User: The target is UPF0122 protein DCR73_05530 from Bacillota, possibly one domain of it. The binder is a nanobody, a single antibody domain that usually grips with three loops, CDR1 to CDR3. These are the starting sequences.
Target: MDELEKKDRYNKLLFIYGNLLTENRLEKIESYFALDLSLSEIAEEDGVSRNAVHLSIKEAIKELEYYESKLHLLERRERIEKLLEDDKSIDEIKETLKKEIEYGI
Starting binder: QVQLVESGGGLVQAGGSLRLSCAASGISFSIAINAWYRQDPGKQRALVARIGRGGRTRYDDSVKGRFTISRDNAKNTVHLQMNSLKPEDTAVYYCNAYDIGRSQRYWGQGTQVTVSS

Modelled complex:
Amino acid sequence: MDELEKKDRYNKLLFIYGNLLTENRLEKIESYFALDLSLSEIAEEDGVSRNAVHLSIKEAIKELEYYESKLHLLERRERIEKLLEDDKSIDEIKETLKKEIEYGI
Amino acid sequence: QVQLVESGGGLVQAGGSLRLSCAASGISFSIAINAWYRQDPGKQRALVARIGRGGRTRYDDSVKGRFTISRDNAKNTVHLQMNSLKPEDTAVYYCNAYDIGRSQRYWGQGTQVTVSS
């Protein structure tokens, strides 16, 4: 996964799961991946060390990926979005949605 | 679809105040990063103030202590309180909402702020 794809993925995970993060972690990871601020710029704005910012972002990434590994909400959202984009028949849509329900959520 | 509508601009004397407002449809500001930008003729839009999803605010150095960004999630609005206005604050001000999940920025139409000496 290249750097652009990682950024896109983390922003999508933040959209879905961001409110499960602490406010401090959420603000730092959003500043870095969504707003493209440097670790140094975030550290200066927040009055903390660059290492503290870096650690907070790493922990936020671990939390987001953990939630996705258990809940799969991004994966399911993307499958539904592709279904709507692909101009499928009503019968094809119904069959795909039945499979989504069978995942137990 | 997302639509942002600014209001509250106008002509004001130096030292005066204005309150800009931005109302949204098609996006909830509670899950977005909101900002106000300004544009001077012939220049790119420049950040004035930003408010994160968690409520942390950030300001351009030229407006710190004079401008305050705020968000009202219940009304789906964001505001810029502009105090102690100076002629150099004259610009078109744009409301911005950033959809984090899709990396998409949405813009309002802009509202003119003119500060006379």
């Amino acid at each position: 996964m290249d750097e652009l794809e990682k950024k896109d993925r983390y922003n999508k995970l933040l959209f879905i799961y961001g409110n499960l993060l602490t406010e401090n972690r959420l603000e730092k990871i959003e500043s870095y991946f969504a707003l493209d601020l440097s670790l140094s710029e975030i550290a200066e704005e927040d009055g903390v060390s660059r290492n503290a910012v870096h650690l907070s972002i790493k922990e936020a990434i671990k939390e987001l990926e953990y939630y996705e590994s258990k809940l799969h909400l991004l994966e399911r959202r993307e499958r539904i979005e592709k279904l709507l984009e692909d101009d499928k028949s009503i019968d094809e849509i119904k069959e795909t949605l039945k499979k989504e329900i069978e995942y137990g959520i | 679809q997302v639509q942002l509508v600014e209001s509250g601009g106008g002509l004001v004397q130096a030292g005066g105040s204005l309150r800009l407002s931005c109302a949204a449809s098609g996006i909830s500001f509670s899950i977005a990063i909101n900002a106000w930008y300004r544009q001077d003729p012939g220049k790119q839009r420049a950040l004035v103030a930003r408010i994160g999803r968690g409520g942390r605010t950030r300001y351009d150095d030229s407006v710190k202590g004079r401008f305050t960004i705020s968000r009202d999630n219940a009304k789906n609005t964001v505001h810029l309180q502009m105090n102690s206005l100076k002629p150099e604050d004259t610009a078109v001000y744009y409301c911005n909402a950033y959809d984090i999940g899709r990396s998409q920025r949405y813009w309002g139409q802009g509202t003119q702020v003119t500060v006379s000496s």
What does the site look like?

Reply: It is mostly helical, with two characters side by side. One is acidic: target residues Glu23, Glu27, Glu30, Glu45 and Asp46. The other is greasy: target residues Leu14, Phe15, Ala34, Leu35 and Leu37. Polar Asn11 and Ser31 sit among them. Numbering simply counts along each chain, so the binder's numbers follow no antibody scheme. All structures and binding effects here are computed estimates, not measurements, and only experiments could confirm them.

User: How does the starting binder sit on that site?

Reply: Its modelled placement is too uncertain to read contacts from. It is the first reference, and each substitution is judged against the reference of the moment.

User: Trial 1 is G55L, in CDR2. Is the variant predicted to hold on to the target more tightly?

Reply: Seemingly not; its predicted grip stays similar, so the reference keeps Gly55. Glycine has no side chain to offer. The new leucine only grazes the target's Glu27, and a greasy side chain has little to gain from a charged one, which may be why nothing changes.

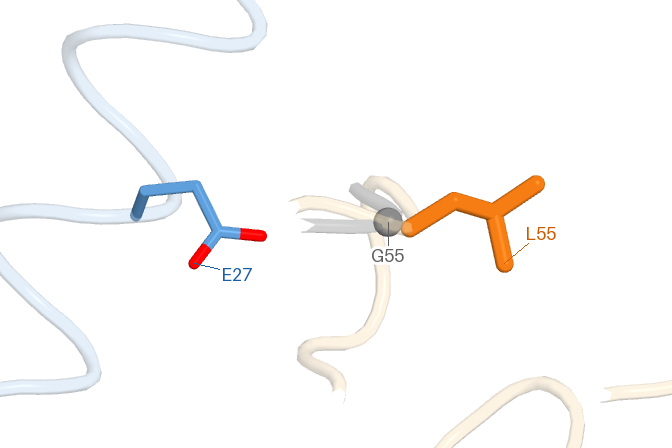
Trial 1, G55L, beside target residue Glu27, with the old side chain in gray, the new one in orange and the target's residue in blue. In every panel, a dashed line is a polar contact in that particular model; the text goes by what most predictions agree on, which may be fewer bonds.

User: Trial 2 is Y98F, in CDR3. It removes tyrosine's hydroxyl and keeps the ring. If we swap it in, is the binder expected to hold the target any differently?

Reply: Not really; the prediction is about the same as before, and Tyr98 stays. Neither version has a placement firm enough to show what residue 98 touches. The result hints that the hydroxyl matters little here, but no contact confirms it.

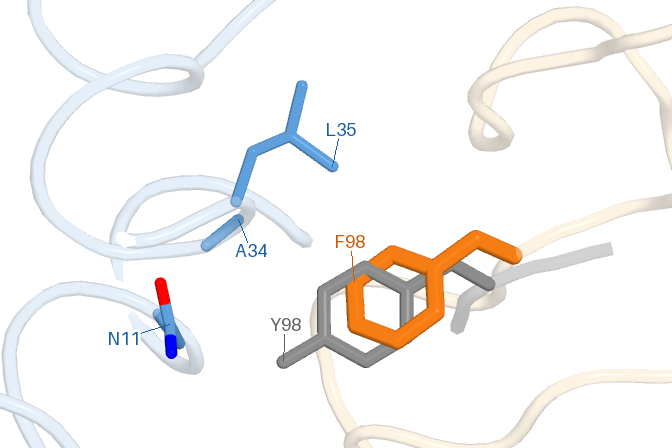
Trial 2, Y98F, with target residues Asn11, Ala34 and Leu35.

User: Trial 3 is G101S, further along CDR3. Is this variant predicted to bind the target more strongly?

Reply: No, it appears comparable, and Gly101 stays in the reference. Serine adds a small polar side chain. With no dependable placement before or after, the contacts cannot say whether it meets anything on the target. The most one can infer is that a little extra size is tolerated.

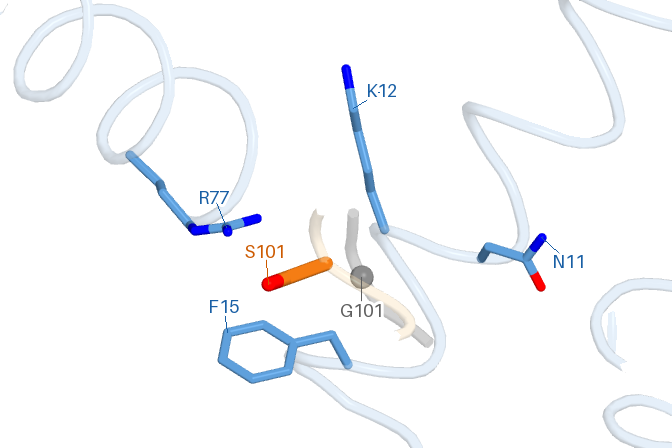
Trial 3, G101S, with target residues Asn11, Lys12, Phe15 and Arg77.

User: Trial 4 is R53D, in CDR2, which turns a positive charge into a negative one. Is it predicted to be an improvement on the reference?

Reply: No, a step backward in the predictions, so Arg53 stays. No contacts can be read for either residue. Still, the site is rich in glutamate and aspartate, so a likely reason is that an added negative charge is repelled where a positive one would be attracted.

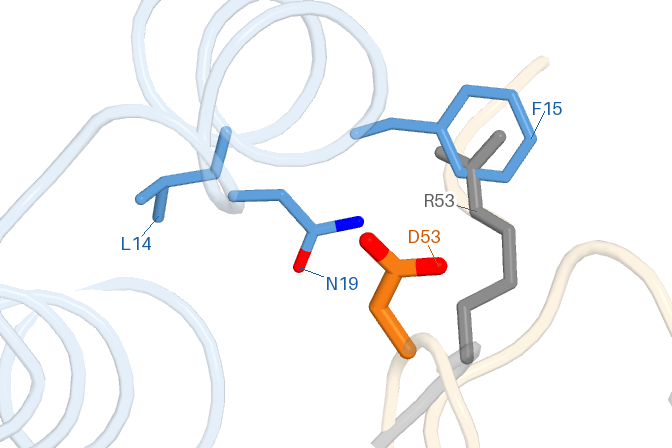
Trial 4, R53D, with the old binder laid onto the new pose, near target residues Leu14, Phe15 and Asn19.

User: Trial 5 is R56E, another charge reversal in CDR2. Is it predicted to grip more tightly?

Reply: Seemingly not; its predicted grip loosens, and Arg56 is kept. Again the placements are too unsure to name lost contacts. The inference is the same as for R53D: a glutamate on the binder suits an acidic surface poorly.

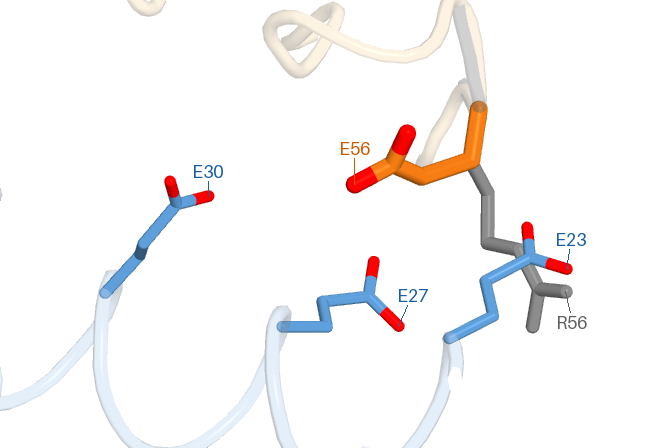
Trial 5, R56E, with the old binder laid onto the new pose, near target residues Glu23, Glu27 and Glu30.

User: Trial 6 returns to position 98 with Y98I, trading an aromatic ring for a branched aliphatic side chain. Does the predicted hold change?

Reply: Not really; it is predicted to be about the same, and Tyr98 remains. What does change is the picture: Ile98 is modelled resting against the target's Leu35, whereas Tyr98 had no readable contact. Greasy against greasy is sensible chemistry, yet that one contact brings no predicted gain.

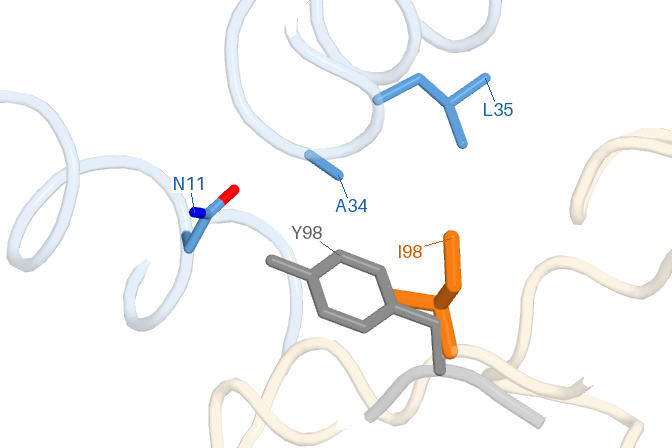
Trial 6, Y98I, with target residues Asn11, Ala34 and Leu35.

User: Trial 7 is G101A, adding a single methyl group. Is it predicted to bind more strongly?

Reply: No, it appears comparable, so the reference still has Gly101. As with serine, no reliable contact appears on either side of the change. Alanine is also small, which fits the idea that position 101 puts up with a modest side chain.

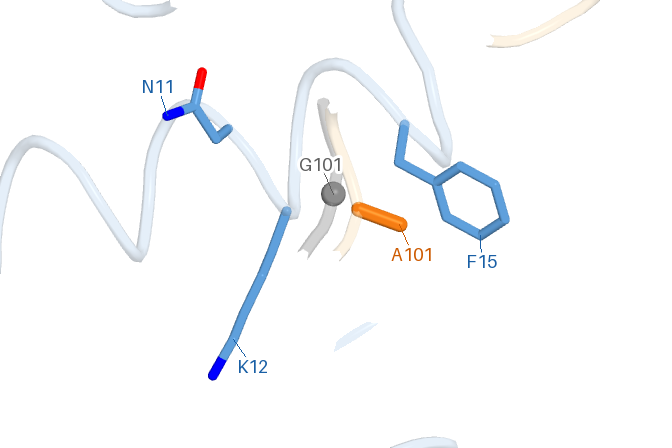
Trial 7, G101A, with target residues Asn11, Lys12 and Phe15.

User: Trial 8 is R56N. Unlike R56E it removes the positive charge without adding a negative one. Is it a predicted improvement?

Reply: No, a predicted step backward, and Arg56 stays. There are still no readable contacts to compare. But asparagine is neutral and shorter, so the loss suggests that arginine contributes something itself, probably its positive charge near the target's acids.

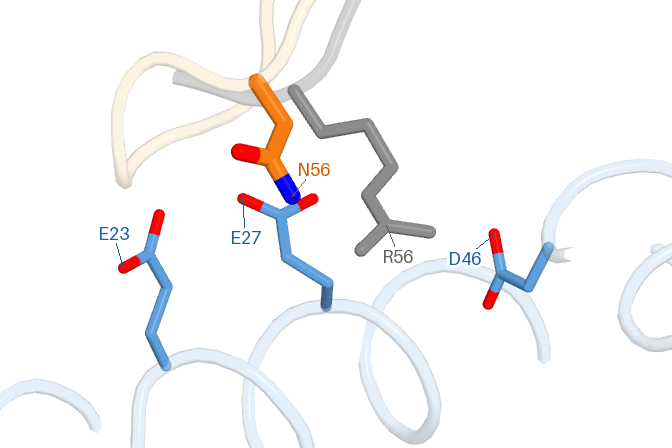
Trial 8, R56N, with target residues Glu23, Glu27 and Asp46.

User: Trial 9 is G101I, a much bulkier side chain at the position where serine and alanine were tried. Is a tighter grip predicted?

Reply: Seemingly not; the predicted grip loosens, and Gly101 is kept. No contact shows what goes amiss. Set beside the serine and alanine results, size is the plausible culprit: small is tolerated, large and branched is not.

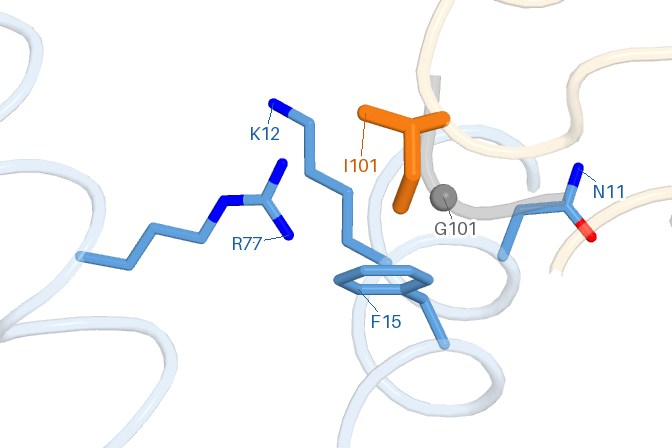
Trial 9, G101I, with target residues Asn11, Lys12, Phe15 and Arg77.

User: Trial 10 is I100T, in CDR3, replacing a greasy side chain with a smaller, more polar one. Is the binder expected to hold any differently?

Reply: Not really; about the same is predicted, and Ile100 stays. Thr100 is modelled against the target's Asn11, while Ile100 in this reference has no contact that can be trusted. A polar partner for a polar residue is reasonable, but it seems to earn nothing extra.

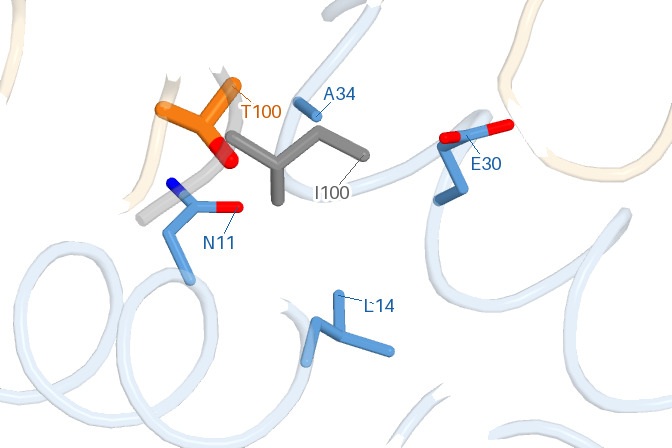
Trial 10, I100T, with target residues Asn11, Leu14, Glu30 and Ala34.

User: Trial 11 is G52N, in CDR2, putting a polar side chain where there was none. Is it predicted to bind more strongly?

Reply: No, it appears to bind more weakly, so Gly52 stays. The contacts don't explain this, since neither version is placed with confidence. Asparagine's added bulk may be unwelcome, but that is only a guess.

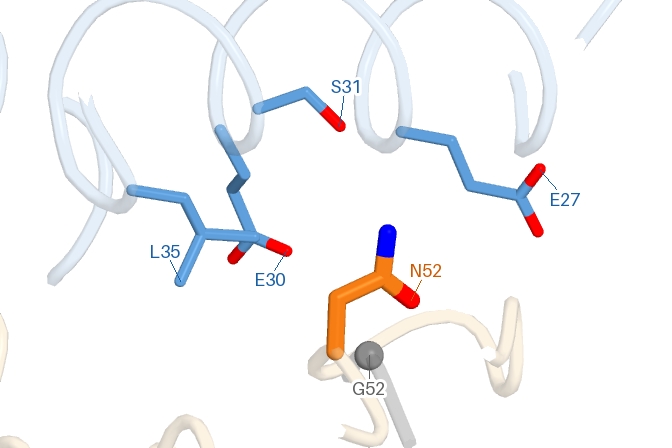
Trial 11, G52N, with target residues Glu27, Glu30, Ser31 and Leu35.

User: Trial 12 is Y98V, the third replacement for Tyr98 after phenylalanine and isoleucine. Is it predicted to be an improvement on the reference?

Reply: Yes, a predicted improvement, and a plain one. Y98V is carried forward, so the reference now has Val98. The valine rests against the target's Leu35, greasy on greasy. Ile98 made that contact too without gaining, so the contact alone cannot be the reason. Valine is the smallest side chain tried here, and its compactness may be what suits the spot.

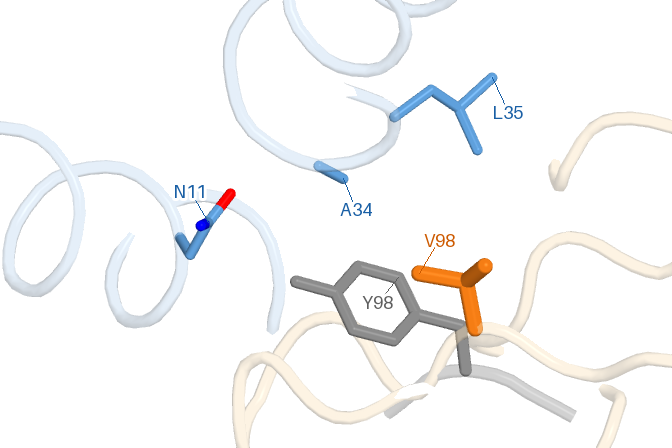
Trial 12, Y98V, with target residues Asn11, Ala34 and Leu35.

User: Trial 13 repeats R53D, now on the reference carrying Val98. Is it predicted to hold more tightly?

Reply: Seemingly not; its predicted grip loosens by a large margin, and Arg53 stays. This time the reference shows what is at stake. Arg53's side chain hydrogen-bonds to the backbone of the target's Leu14, lies against Leu26 and Glu30, and forms a salt bridge with Glu30. With Asp53, no dependable placement remains. Aspartate carries the same charge as Glu30, so attraction probably gives way to repulsion.

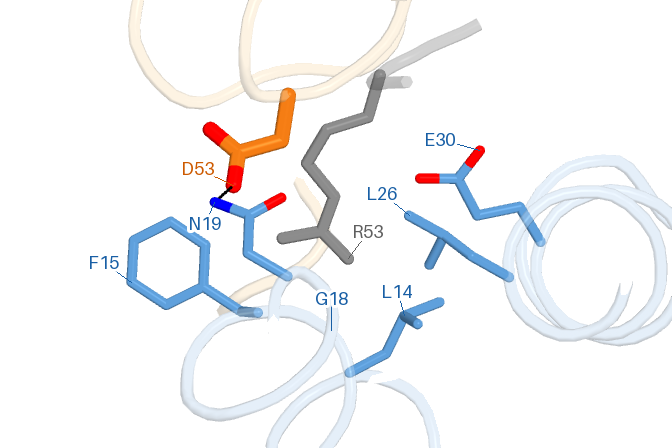
Trial 13, R53D on the reference with Val98, with target residues Leu14, Phe15, Gly18, Asn19, Leu26 and Glu30.

User: Trial 14 is R58S, also in CDR2, swapping a long charged side chain for a short neutral one. Does the predicted hold change?

Reply: Yes, it is predicted to lose hold, so Arg58 stays. In the reference, Arg58 concentrates on the target's Glu45: a salt bridge, close packing and a side-chain hydrogen bond to its backbone. Ser58 leaves no contact that can be relied on. Serine has no charge to pair with a glutamate, which likely accounts for the loss.

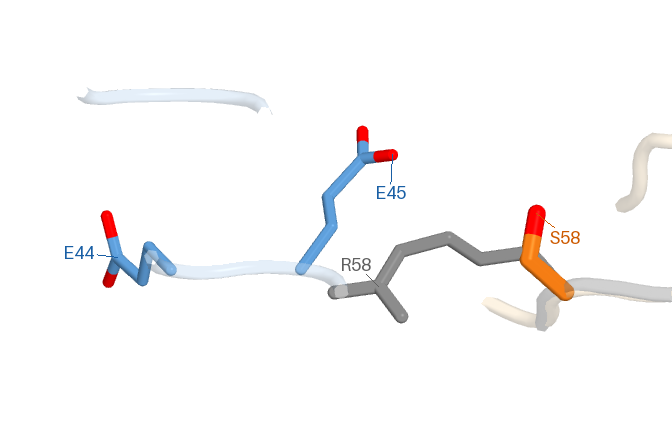
Trial 14, R58S, with the variant laid onto the earlier design's pose, near target residues Glu44 and Glu45.

User: Trial 15 is I100L. It keeps the greasy character and the size but moves the branch. Is it predicted to bind more strongly?

Reply: Yes, it appears to bind far more strongly, and I100L joins Y98V in the reference. Ile100 lay against the target's Asn11 and Glu30. Leu100 keeps Asn11 but trades Glu30 for Leu14 and Phe15, which are better company for a greasy side chain and probably part of the gain.

The rest of the interface shifts as well. Leu47 now meets the target's Leu37, Arg50 hydrogen-bonds to Ser31, and Arg53's side chain reaches the backbone of Phe15. In exchange, Arg53 gives up its salt bridge with Glu30 and Arg56 its salt bridge with Asp46, though Arg56 also escapes the like charge of Lys28.

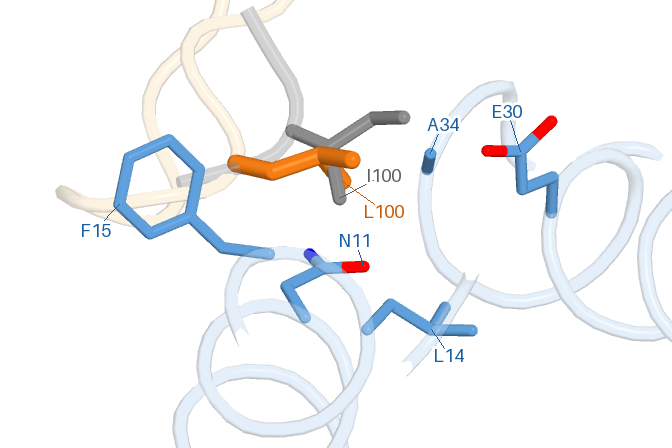
Trial 15, I100L, with target residues Asn11, Leu14, Phe15, Glu30 and Ala34.

User: Trial 16 is S103N, in CDR3, a polar side chain replaced by a larger polar one. Is it predicted to be an improvement on the reference?

Reply: No, a large step backward in the predictions, and Ser103 stays. Ser103 sits snugly against the target's Asp8 and Asn11 and hydrogen-bonds to Asn11. Asn103 keeps the hydrogen bond but loses the close packing. Contacts elsewhere go too: Leu47 with Leu37, Arg50 with Ser31, and Arg53 with the backbone of Phe15. Asparagine's extra size may push the binder out of its best fit.

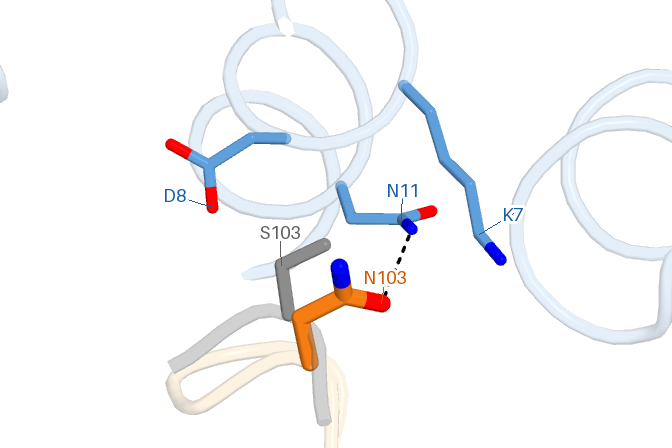
Trial 16, S103N, with target residues Lys7, Asp8 and Asn11.

User: Trial 17 is I31D, in CDR1, putting a negative charge where a greasy side chain was. Is a tighter grip predicted?

Reply: Seemingly not; its predicted grip stays similar, and Ile31 is kept. Ile31 rests against the target's Phe15, while Asp31 hardly reaches it. Losing that contact costs nothing noticeable, perhaps because Leu100 already covers Phe15.

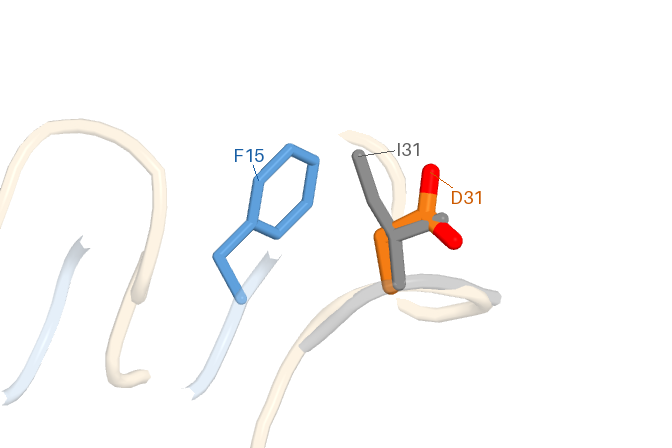
Trial 17, I31D, with target residue Phe15.

User: Which design comes out on top overall?

Reply: The reference with two substitutions, Y98V and I100L. It is predicted to bind far better than the starting binder, and its modelled placement is now a confident one.
Final binder: QVQLVESGGGLVQAGGSLRLSCAASGISFSIAINAWYRQDPGKQRALVARIGRGGRTRYDDSVKGRFTISRDNAKNTVHLQMNSLKPEDTAVYYCNAVDLGRSQRYWGQGTQVTVSS

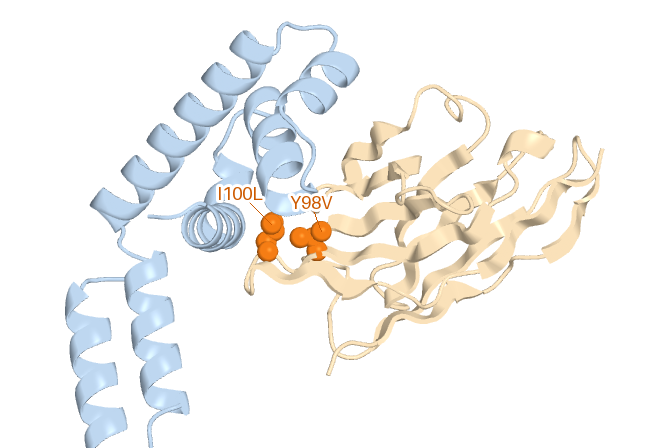
The whole final complex, with the target in pale blue, the binder in pale orange and the side chains that differ from the start as orange spheres.

User: So what does this target want from a binder?

Reply: The predictions favor a greasy CDR3 contact flanked by positive charge.

At position 100, they favor leucine, which lies against the target's Asn11, Leu14 and Phe15. At 98, they favor compact valine, modelled against Ala34 in the final design. Phenylalanine and isoleucine did no better than the original tyrosine, so greasiness alone is not enough.

In CDR2, they favor arginine at 53, 56 and 58. In the final model, Arg56 pairs with the target's Glu23 and Glu27, and Arg58 with Glu27 and Asp46. Arg53 instead reaches the backbone of Leu14 and Phe15. Every acidic or neutral replacement tried at these three positions was predicted to be worse. Arg50 and Arg105 also form salt bridges, with Glu45 and Asp36, but no substitution tested them.

Small residues matter too. Ser103 fits closely against Asp8 and Asn11, and the larger asparagine was predicted to cost a great deal. Gly101 hydrogen-bonds through its own backbone to the target's Arg77; serine and alanine were tolerated there, isoleucine was not. Gly52 is also best left alone, though the reason is unclear.

Positions 31 and 55 look forgiving, since the one change tried at each made little predicted difference. What to avoid, then, is negative charge in place of the CDR2 arginines, and bulk at 101 and 103. The trials at 52, 56 and 101 were all made before the binder had a dependable placement, so those lessons deserve the most caution.